Mutations in a minibinder against a Microbacteriaceae histidine phosphatase family protein

The binder covered a surface made mostly of loops, with aromatic side chains, exposed backbone and scattered charges, on a histidine phosphatase family protein from Microbacteriaceae. The 94-residue minibinder met this surface mainly through its third helix and its C-terminal loop.

Target sequence: MRIGLIRHGETDWNAQMKLQGATDIPLNERGVEQAADAGRLLRGSDWTRMVASPLTRARHTGELIAAELGLDEPELIPNLAERSFGELEGQHVYRPDGSRTSLEHPSVEPVDAVVERAFEALTEIATRYPNDNVLALSHGTVIRFVLDQLLDWQAPHISNVALSVLESDADSPRGFAVRSANGYRHYPR

Starting binder: SKEKEEVEKILEELVEAAKRGASEEELEEIIKRLKEAIAKYFAGNPDVRDYVISNVKFLYQLLKTDPEFAEGIKDFVVRVLNGEFPNYIFLLHQ

All structures were modelled, and every statement about binding is a prediction drawn from those models, not a measurement.

The first trial put isoleucine in place of binder Tyr51, a third-helix residue that lay against target His157 and hydrogen-bonded to Ser159. The variant ranked about level with the start and was set aside. Isoleucine kept only the His157 contact, and the binder shifted; new contacts from its loop may have offset the loss.

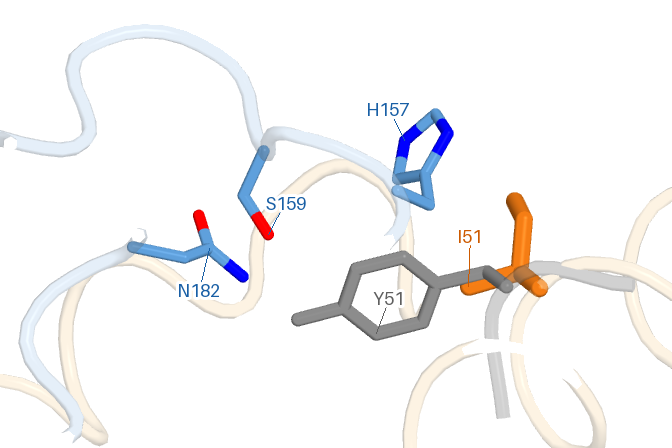
Isoleucine (orange) in place of Tyr51 (gray), with target His157, Ser159 and Asn182 (blue). Only one of the repeated predictions is pictured each time, with dashes for its possible hydrogen bonds; the discussion ignores those that don't recur across predictions.

Next came aspartate in place of Phe85, a loop residue that only grazed target Arg30. Computed binding went up, and this became the working design. Asp85 formed a salt bridge with Arg30, suggesting that a negative charge suited this spot better than an aromatic ring. Nearby, binder Asn87 and Tyr88 gained contacts with target Asn160 and Gln34, respectively.

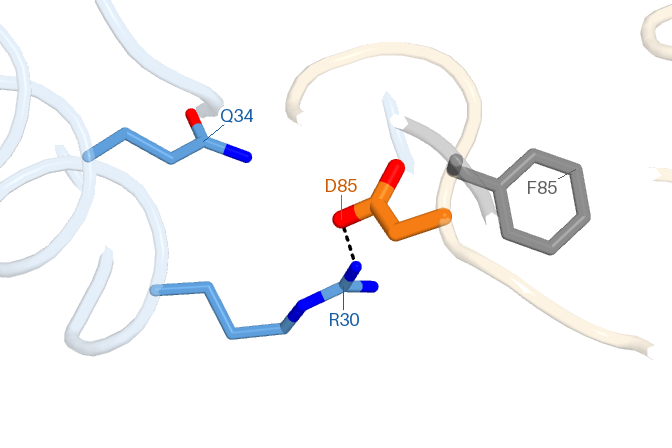
Aspartate in place of Phe85, with target Arg30 and Gln34.

Asparagine was then tried in place of Asp47, which rested on target Met17 from early in the third helix. The ranking hardly moved, so aspartate stayed. Asparagine touched target Tyr94 as well as Met17, but removing the charge apparently mattered little.

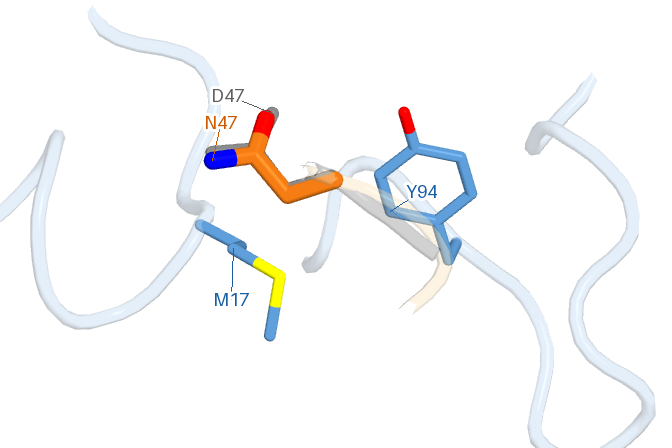
Asparagine in place of Asp47, with target Met17 and Tyr94.

The fourth trial put histidine in place of Lys57, a third-helix residue in marginal contact with target Gln154. By the model, the variant was far less likely to bind, and it was dropped. It could not be placed reliably on the target, so contacts offered no explanation.

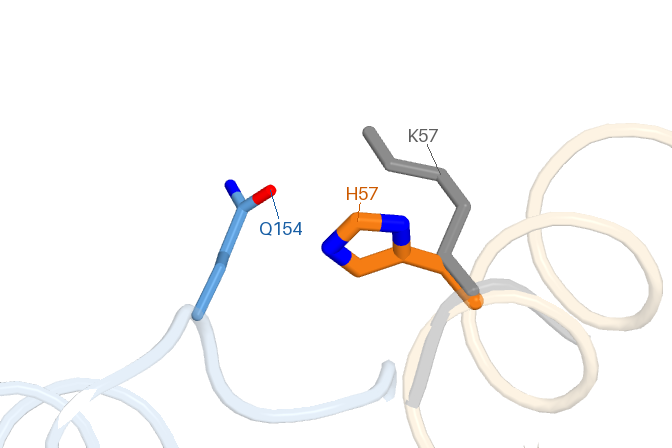
Histidine in place of Lys57, overlaid on the earlier pose, with target Gln154.

Isoleucine in place of Tyr51 was tested again, now alongside Asp85; the tyrosine touched target His157 and hydrogen-bonded to Ser159. The modelled interface improved, and the mutation was kept. Isoleucine again retained only His157, while binder Asp85 packed against target Arg30, though near the like-charged Glu10. The different outcome suggested that the smaller side chain's benefit depended on Asp85.

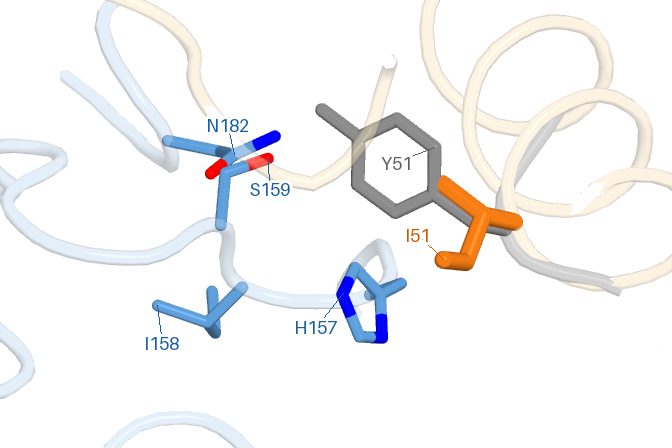
Isoleucine in place of Tyr51, with target His157, Ile158, Ser159 and Asn182.

Asparagine in place of Asp47 also returned, with the aspartate now touching both target Met17 and Tyr94. Computed binding held steady, and the working design stood. The similarly sized amide made the same contacts, again implying little role for the charge.

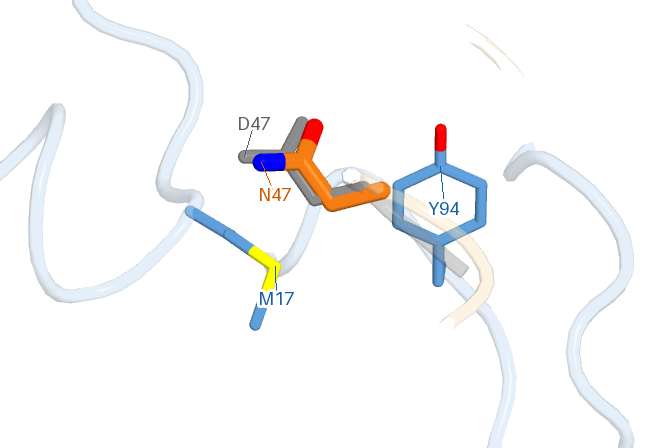
Asparagine in place of Asp47, beside target Met17 and Tyr94.

The seventh trial introduced leucine in place of Pro46, which sat against target Tyr94 and Gly98 and hydrogen-bonded to Tyr94 through its backbone. The modelled interaction got weaker, so proline remained. Leucine preserved those contacts, but binder Asp47 lost target Tyr94, and binder Arg49 lost its hydrogen bond to Gly98. Proline's rigidity may have positioned this end of the third helix.

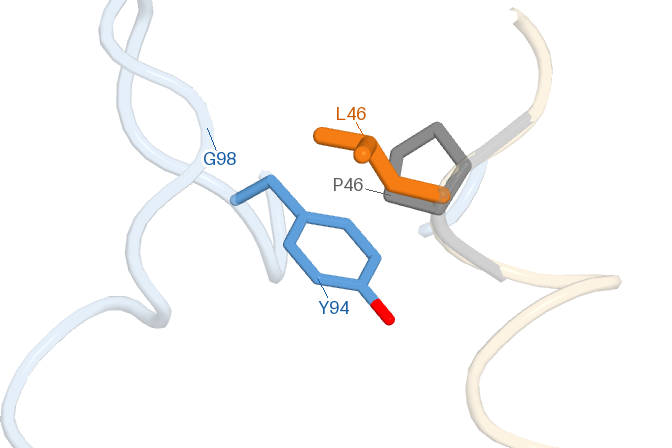
Leucine in place of Pro46, with target Tyr94 and Gly98.

At the helix's other end, glycine went in place of Thr65, which had no consistent target contact. This variant ranked lower and was discarded. Glycine brushed target Tyr187, and among other shifts binder Phe58 lost contact with target Tyr184. Glycine's flexibility may have loosened the helix.

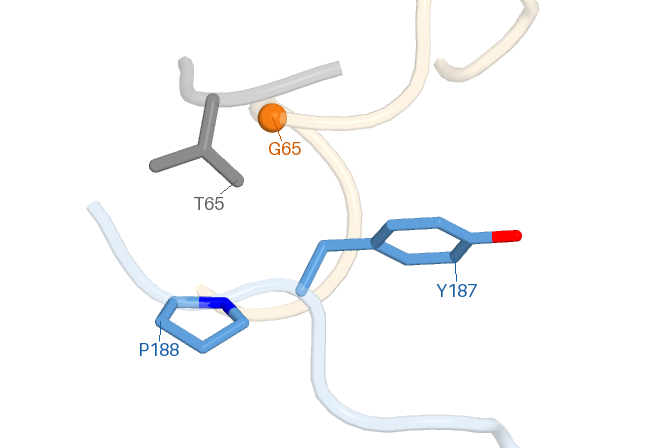
Glycine in place of Thr65, with target Tyr187 and Pro188.

The ninth trial combined glutamine in place of Asp47, which touched target Met17 and Tyr94, with isoleucine in place of Gly72, a fourth-helix residue without a steady target partner. The modelled interaction got stronger, and both mutations were carried forward. Gln47 kept the same partners, while Ile72 reached target Tyr184. New hydrophobic packing against that ring was a plausible cause, although neither mutation was tested alone.

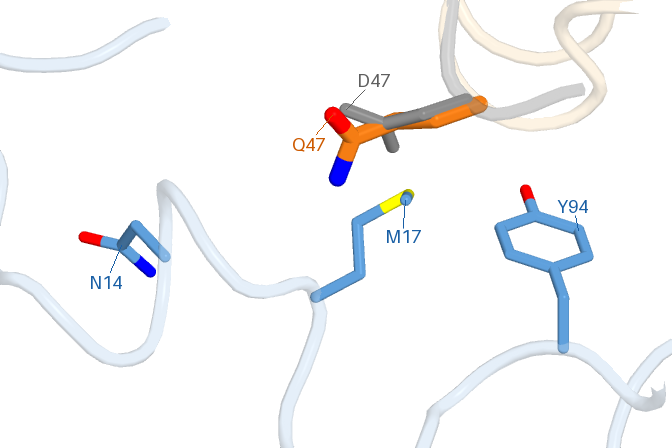
Glutamine in place of Asp47, with target Asn14, Met17 and Tyr94.

Another pair followed: methionine in place of third-helix Gln61, which lay on target Trp153, and phenylalanine in place of Ile72, which lay on target Tyr184. The modelled interface deteriorated, and neither was kept. Met61 still met Trp153, but Phe72 made no lasting target contact. The bulkier ring may have fitted poorly, though the methionine could also have been responsible.

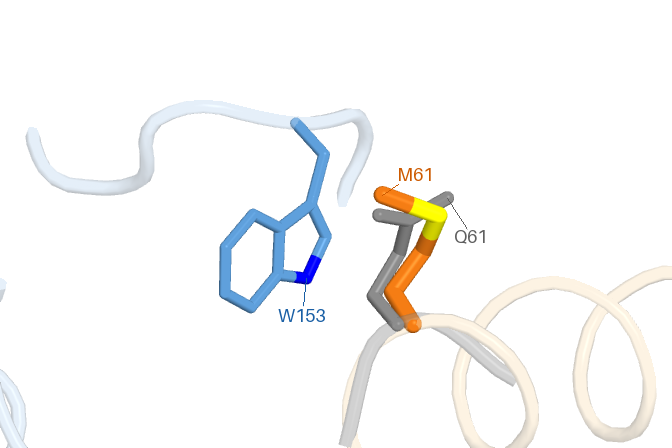
Methionine in place of Gln61, with target Trp153.

Valine was next put in place of Arg49, which hydrogen-bonded from the third helix to the backbone of target Gly98. The variant was about as likely to bind, by the model, and arginine was retained. Valine made no steady target contact, and binder Pro46 lost its hydrogen bond to target Tyr94, so both bonds appeared dispensable.

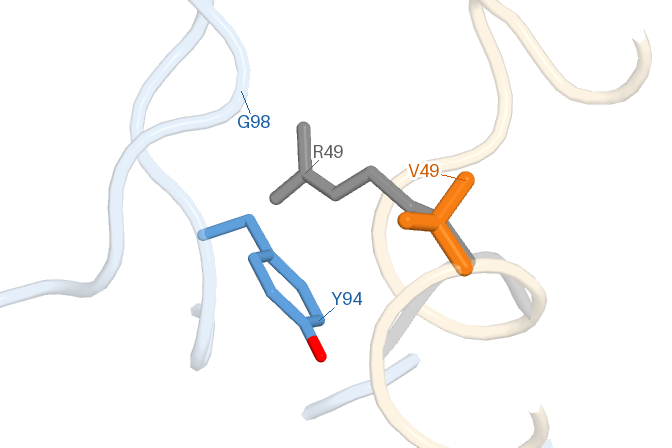
Valine in place of Arg49, with target Tyr94 and Gly98.

The twelfth trial set methionine in place of Gln47, against target Met17 and Tyr94. Computed binding was essentially unchanged, leaving glutamine in the working design. Methionine touched the same residues, suggesting that polar and nonpolar side chains could both supply this packing.

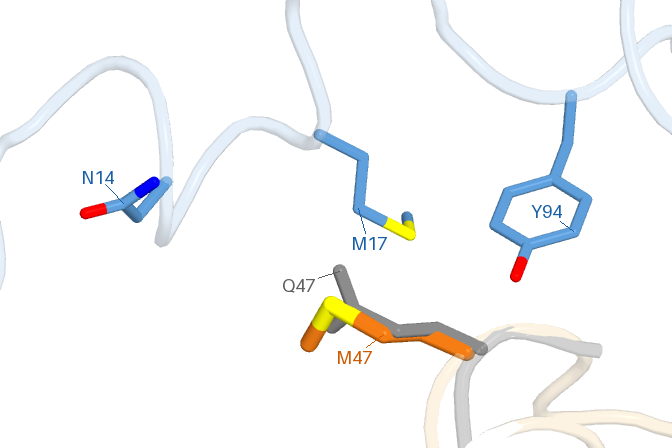
Methionine in place of Gln47, with target Asn14, Met17 and Tyr94.

Valine in place of Leu59 shortened a third-helix side chain that leaned on target Tyr184. It ranked about the same and was not adopted. Valine still reached Tyr184, and binder Phe58 gained contacts with target Leu151 and Ala155, so the patch seemed able to adjust.

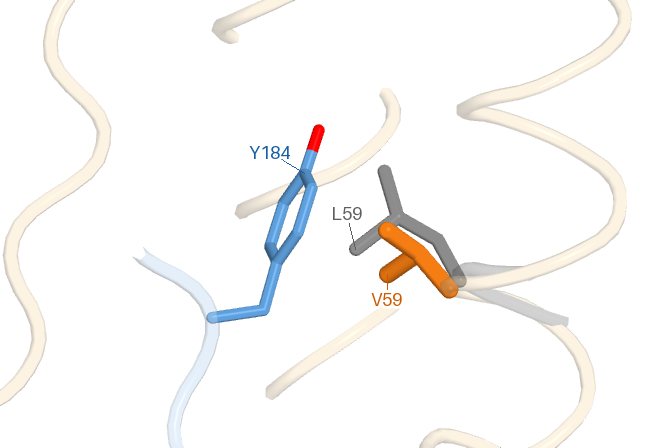
Valine in place of Leu59, with target Tyr184.

At the binder's C-terminus, tryptophan went in place of Gln94, which skimmed target Gly183 and Arg185. The modelled interaction was comparable, and glutamine stayed. Tryptophan settled against target Leu163 and Gly183, but packing at a presumably mobile chain end may have been worth little.

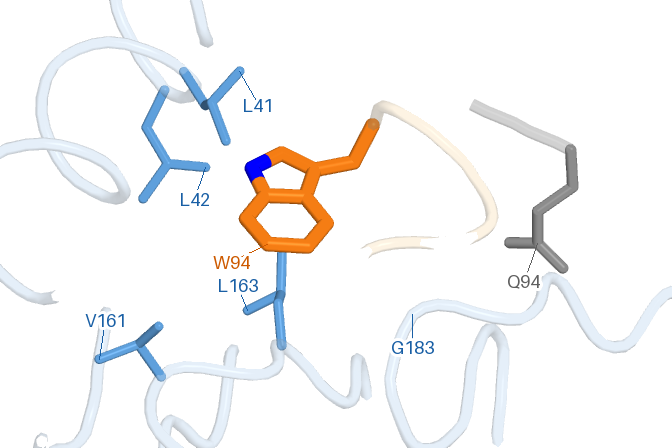
Tryptophan in place of Gln94, with the earlier binder overlaid on the new pose, near target Leu163 and Gly183.

The fifteenth trial paired valine in place of Asp50 with arginine in place of Ile51. In the third helix, Asp50 packed against and hydrogen-bonded to target Tyr94 and formed a salt bridge with Arg100; Ile51 touched target His157. Computed binding went down sharply, and the pair was rejected. Val50 kept the packing but lost both polar interactions, while Arg51, still on His157, came close to target Arg7. The lost bonds and the repulsion between positive charges probably contributed, but their effects could not be separated.

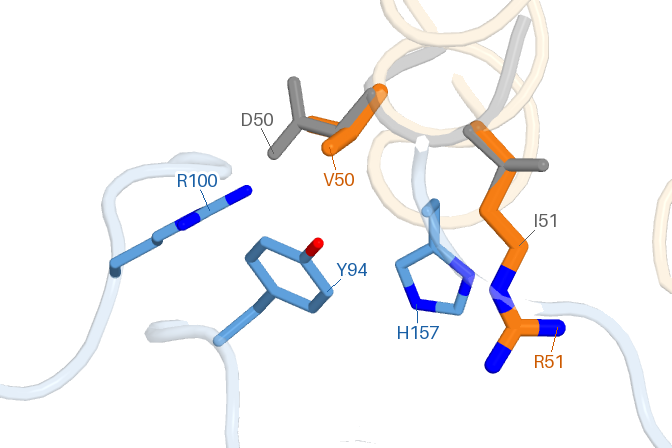
Valine in place of Asp50 and arginine in place of Ile51, with target Tyr94, Arg100 and His157.

Phenylalanine was then tried in place of Leu91, a loop residue with no stable target contact in the working design. The ranking stayed much the same, and leucine was kept. The ring lay against target Asp37, Ala38 and Leu41; the contacts did not explain why this brought no gain.

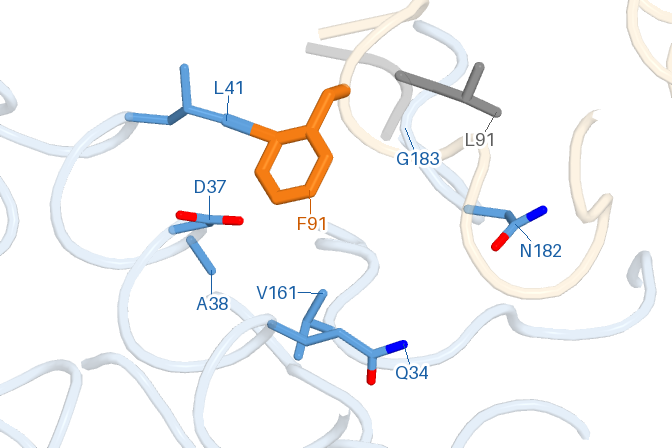
Phenylalanine in place of Leu91, with target Asp37, Ala38 and Leu41.

The best design was that of the ninth trial, carrying Gln47, Ile51, Ile72 and Asp85. It ranked far higher than the start, and its interface was predicted with confidence.

Final binder: SKEKEEVEKILEELVEAAKRGASEEELEEIIKRLKEAIAKYFAGNPQVRDIVISNVKFLYQLLKTDPEFAEIIKDFVVRVLNGEDPNYIFLLHQ

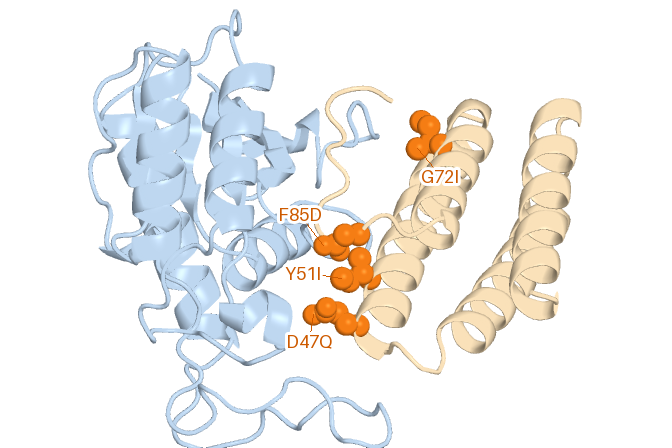
The final complex, with the target pale blue, the binder pale orange and side chains that differ from the start as orange spheres.

Overall, the predictions favored acidic binder residues facing the target's arginines: Asp85 at Arg30 and, less certainly, Asp50 at Arg100. They preferred proline to leucine at binder position 46, against target Tyr94, and isoleucine to tyrosine at 51, against target His157, once Asp85 was present. Hydrophobic Phe58, Leu59, Leu62 and Ile72 of the binder covered the target's aromatic patch of Trp153, Tyr184 and Tyr187, while binder Ser54, Asn55, Asn87 and Tyr88 supplied hydrogen bonds. Binder positions 47, 49, 59, 91 and 94 tolerated the substitutions tried. The predictions argued against histidine at 57, glycine at 65, methionine at 61 together with phenylalanine at 72, and removing the acid at 50 while adding a positive charge at 51.